Engineer: The target is a Suppressor of fused-like domain-containing protein from Streptomyces, possibly just one domain of it.

Target sequence: MNRVVRGATGFWGQGDAPVPQVDVVAFKTACHVAARSIRATVGEVTSAGVTPNFHMALITAPGIRSTVLCHTVLPVVAFVARSPQAGAPLADFTSPPAWADAFELGGFRLLGVEELSMPLAAADTSELAEAELEQVRYWHPSTVGELMFNWWD

Starting minibinder: MSEEELRRLVERKIEEMKRRFDERLRRIDEDSREELKELYAYIFELITEMVEEIAREAGKTIQEIKQFLRQFIPEIRPLFDIARELLRR

Analyst: Every structure and outcome here is a computed prediction, with no laboratory measurement behind it.

Engineer: What does p.Ile47Tyr do in the binder's second helix?

Analyst: Predicted binding is improved, and this variant becomes the working design. Isoleucine touches only target Thr51. Tyrosine keeps that contact, extends to target Val50 and Asp153, and hydrogen-bonds to Asp153. A ring with a polar tip seems to suit this partly nonpolar, partly acidic patch.

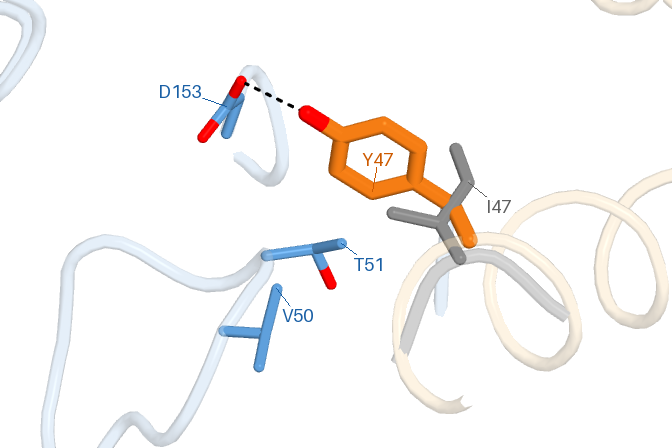
The change p.Ile47Tyr beside target Val50, Thr51 and Asp153, with the old side chain gray, the new one orange and target residues blue. Dashes in these pictures mark polar contacts in a single prediction; only those that persist from model to model count as bonds in the text.

Engineer: And p.Gln63Glu, in the third helix?

Analyst: That is a predicted loss, so glutamine stays. It rests against target Trp12, whereas glutamate finds no steady partner here. Nearby, binder Gln67 loses hydrogen bonds to target Trp12 and Gln14, which suggests a looser hold on that loop.

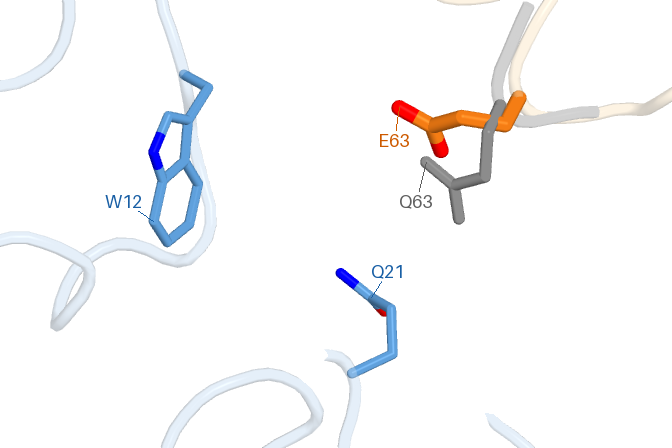
The change p.Gln63Glu with target Trp12 and Gln21.

Engineer: How does p.Phe44Asp fare in the second helix?

Analyst: It gives a poorer predicted binder and is dropped. Phenylalanine nestles among target Thr51, Gly87, Trp139 and Trp151, while aspartate offers only a hydrogen bond to Thr51. The binder shifts, and its Tyr47 loses target Thr51 and Asp153. A small charged group probably cannot replace a ring against these tryptophans.

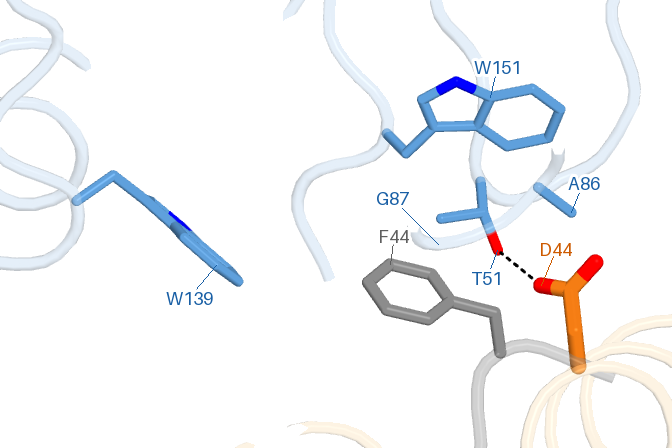
The change p.Phe44Asp with target Thr51, Ala86, Gly87, Trp139 and Trp151.

Engineer: What about p.Arg77Ile in the third helix?

Analyst: Predicted binding is sharply reduced, so arginine remains. It forms a salt bridge with target Glu134, hydrogen-bonds to Gln135 and lies against Tyr138. Isoleucine preserves only the Tyr138 contact, implying that the charged, hydrogen-bonding tip matters here.

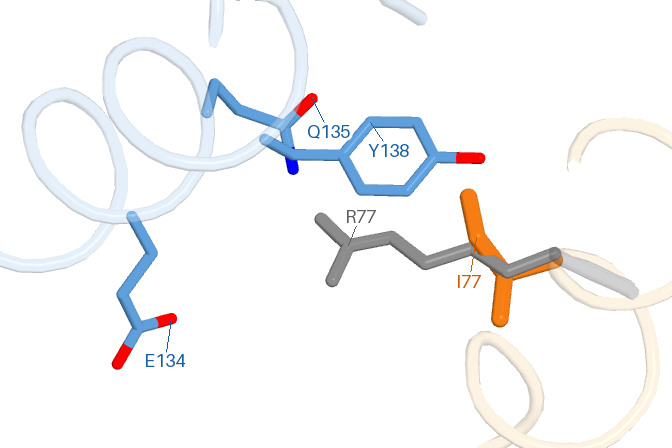
The change p.Arg77Ile with target Glu134, Gln135 and Tyr138.

Engineer: What happens with p.Tyr40Arg in the second helix?

Analyst: It brings a predicted gain and joins the working design. Tyrosine touches target Gly87 and hydrogen-bonds to its backbone, while arginine lies against Ala88 instead. Binder Phe80 and Asp81 gain contacts with target Tyr138, and binder Leu87 meets target Pro89, though binder Arg77 and Arg84 lose hydrogen bonds. The benefit may come from this wider adjustment, since the local contacts don't explain it.

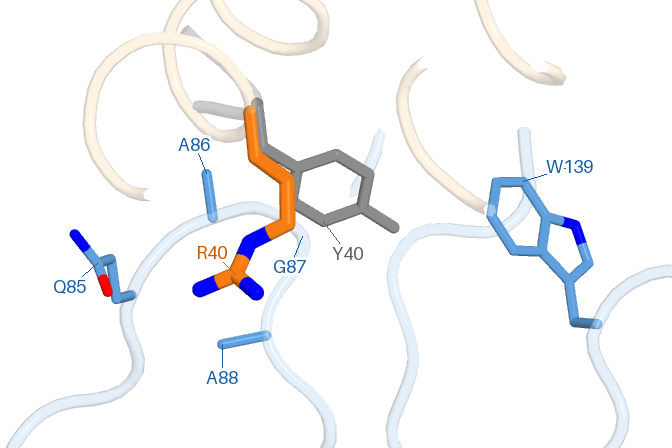
The change p.Tyr40Arg with target Gln85, Ala86, Gly87, Ala88 and Trp139.

Engineer: And p.Gln63Tyr, back in the third helix?

Analyst: Predicted binding is essentially unchanged, and Gln63 is retained. Both side chains lean on target Trp12, and the ring picks up no further partner.

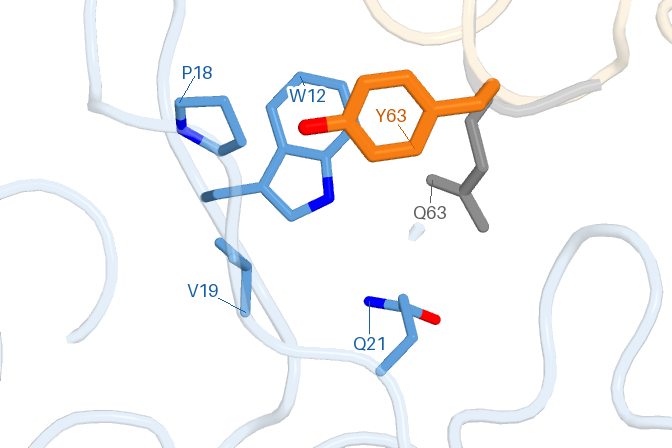
The change p.Gln63Tyr with target Trp12, Pro18, Val19 and Gln21.

Engineer: What does p.Tyr47Ile, restoring the starting residue, do?

Analyst: It causes a large predicted loss, so tyrosine stays. Isoleucine keeps target Thr51 but gives up Val50 and Asp153, including the hydrogen bond. Binder Gln63 and Lys66 also slip off target Trp12. This supports the idea that tyrosine's longer reach is valuable.

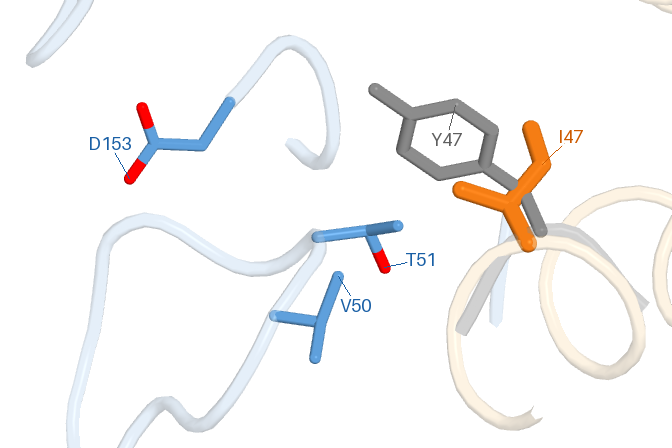
The change p.Tyr47Ile with target Val50, Thr51 and Asp153.

Engineer: How about p.Ile76Tyr in the third helix?

Analyst: This variant is a better predicted binder and becomes the working design. Isoleucine has no stable contact with the target, but tyrosine lies against target Asp153 and hydrogen-bonds to it. Binder Arg77 also gains a salt bridge to that aspartate and recovers its hydrogen bond to target Gln135. Binder Tyr47 loses its own hydrogen bond to the aspartate and binder Lys66 loses some packing, but the trade appears favorable.

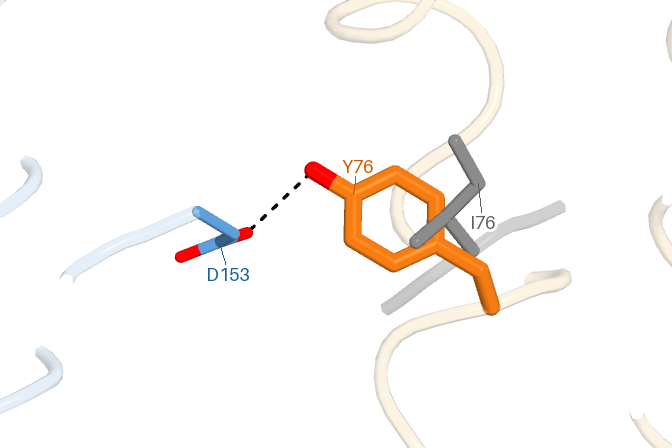
The change p.Ile76Tyr with target Asp153.

Engineer: What comes of p.Val51Met in the second helix?

Analyst: There is no clear predicted gain or loss, so valine stays. Either residue touches target Val50, and the longer methionine reaches nothing new.

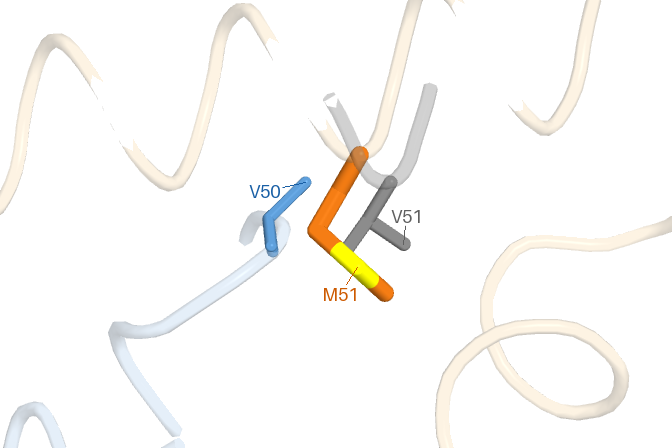
The change p.Val51Met with target Val50.

Engineer: And p.Tyr76Asn?

Analyst: Predicted binding is reduced, and the working design keeps Tyr76. Asparagine loses both the packing and the hydrogen bond with target Asp153. It can donate hydrogen bonds, but is probably too short to deliver one from here.

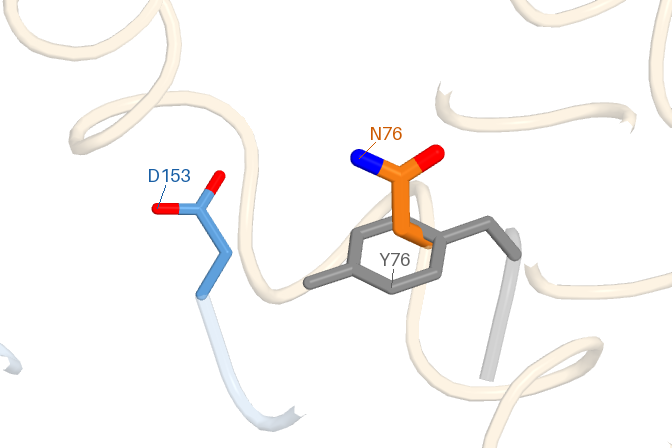
The change p.Tyr76Asn with target Asp153.

Engineer: How does p.Tyr47Lys turn out?

Analyst: It makes a much poorer predicted binder and is set aside. Lysine forms a salt bridge with target Asp153 but abandons Val50 and Thr51. Binder Phe44 also loses target Thr51, and binder Tyr76 loses the aspartate. A complementary charge apparently cannot make up for the ring's packing and these neighboring contacts.

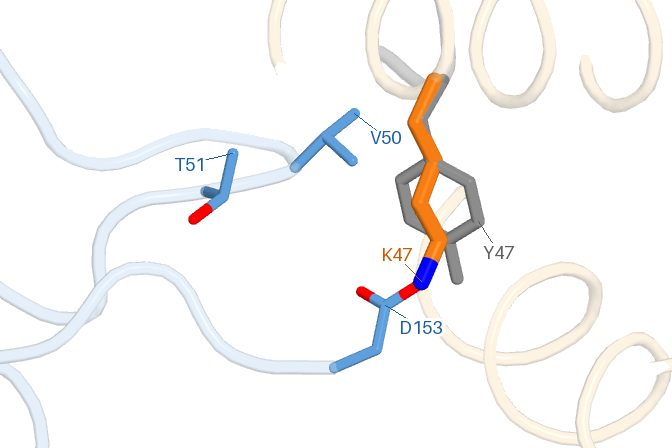
The change p.Tyr47Lys with target Val50, Thr51 and Asp153.

Engineer: What about p.Glu52Tyr in the second helix?

Analyst: Predicted binding stays about level, so Glu52 remains. Glutamate and tyrosine both touch target Val50. Elsewhere, contacts appear at target Ala86 and Gly87, rearrange at Tyr138 and disappear at Pro89, with no evident net benefit.

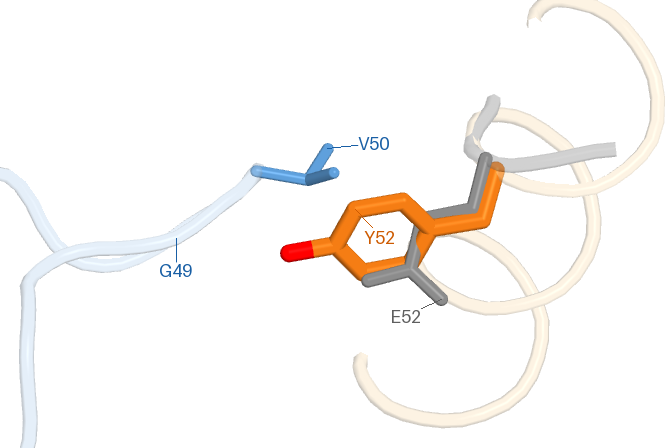
The change p.Glu52Tyr with target Gly49 and Val50.

Engineer: And p.Asp81Asn in the third helix?

Analyst: It is a comparable predicted binder and is not carried forward. Asparagine preserves aspartate's hydrogen bonds to target Tyr138, suggesting that the negative charge is dispensable.

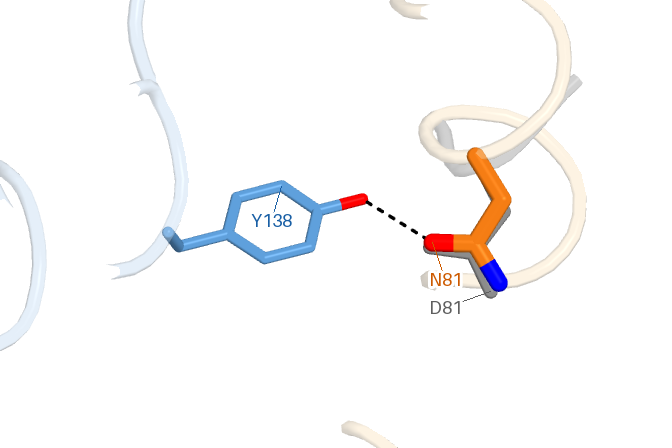
The change p.Asp81Asn with target Tyr138.

Engineer: What does p.Glu16Arg do in the first helix?

Analyst: It leaves predicted binding about the same, and Glu16 stays. Neither residue makes lasting contact with the target, which probably explains why reversing the charge matters so little.

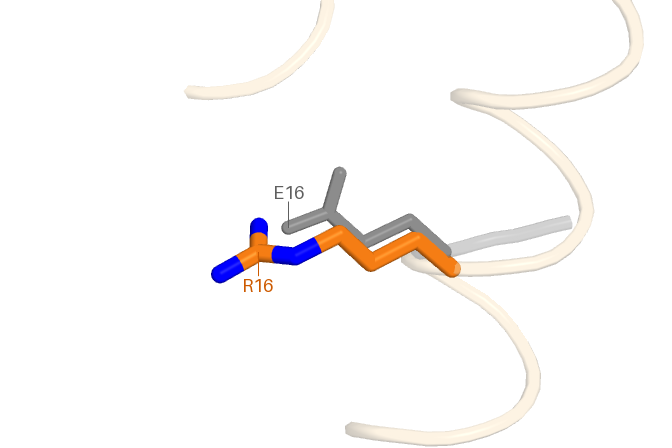
The change p.Glu16Arg, with no target residue close enough to be drawn.

Engineer: How does p.Gln63Glu fare on the current working design?

Analyst: This time predicted binding is effectively unchanged, and glutamine is kept. With Arg40 and Tyr76 now in the binder, glutamate holds the contact with target Trp12 that it lost before. Keeping that contact may matter more than which side chain supplies it.

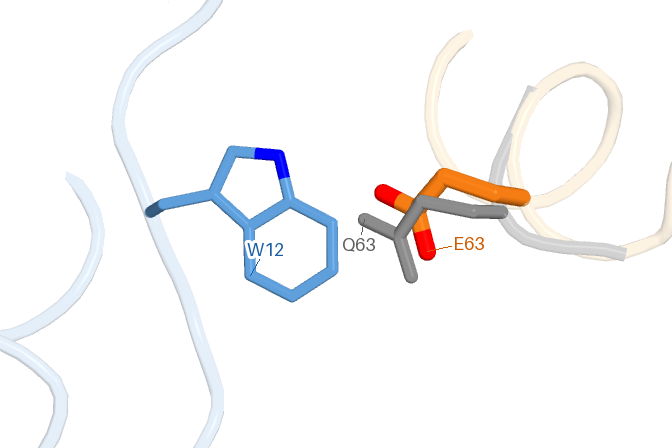
The change p.Gln63Glu with target Trp12.

Engineer: And p.Tyr76Leu?

Analyst: The result is a predicted loss, so tyrosine remains. Leucine lets go of target Asp153, and binder Arg77 loses its links to target Asp153 and Gln135. Binder Tyr47 regains its hydrogen bond to the aspartate, apparently without compensating. Like isoleucine and asparagine, leucine lacks the combination of reach and hydrogen bonding that this position seems to need.

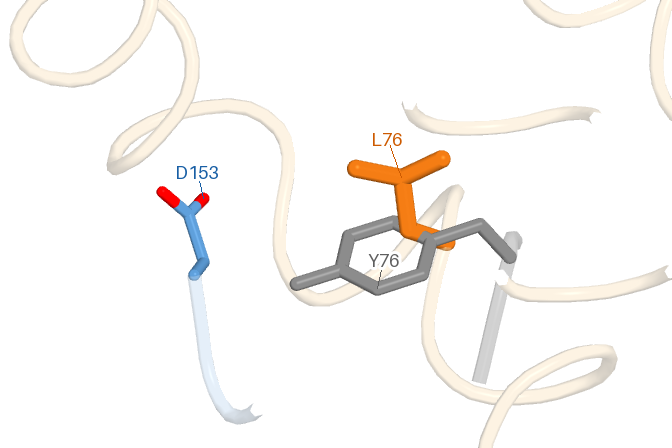
The change p.Tyr76Leu with target Asp153.

Engineer: Which design comes out best overall?

Analyst: The one carrying p.Tyr40Arg, p.Ile47Tyr and p.Ile76Tyr. It is a far better predicted binder than the start, with a confidently modelled interface.

Final sequence: MSEEELRRLVERKIEEMKRRFDERLRRIDEDSREELKELRAYIFELYTEMVEEIAREAGKTIQEIKQFLRQFIPEYRPLFDIARELLRR

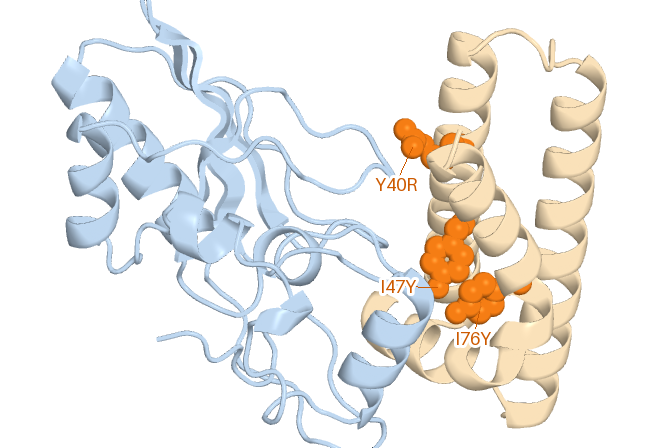
The whole final complex, with the target pale blue, the binder pale orange and the changed side chains Arg40, Tyr47 and Tyr76 as orange spheres.

Engineer: So what does this target want from a binder?

Analyst: The predictions favor an interface built on the binder's second and third helices. On the second, they favor aromatic rings: Phe44 against target Trp139 and Trp151, and Tyr47 spanning target Val50, Thr51 and Asp153. Arginine is preferred to tyrosine at binder position 40, although it has no steady contact in the final model and its role is uncertain.

On the third helix, they favor long hydrogen-bond donors. Binder Tyr76 and Arg77 converge on target Asp153, and that arginine also reaches target Gln135 and Tyr138. Binder Arg70 pairs with the same aspartate, while binder Phe80 and Arg84 cover target Tyr138 and Trp139, though no variant tests those three binder positions.

Binder positions 16, 51, 52 and 81 tolerate the changes tried, as does 63 when it stays against target Trp12. The predictions argue against trading the ring at 44 or 47 for a charge, shortening the tyrosine at 47 or 76, or replacing Arg77 with a nonpolar residue such as isoleucine.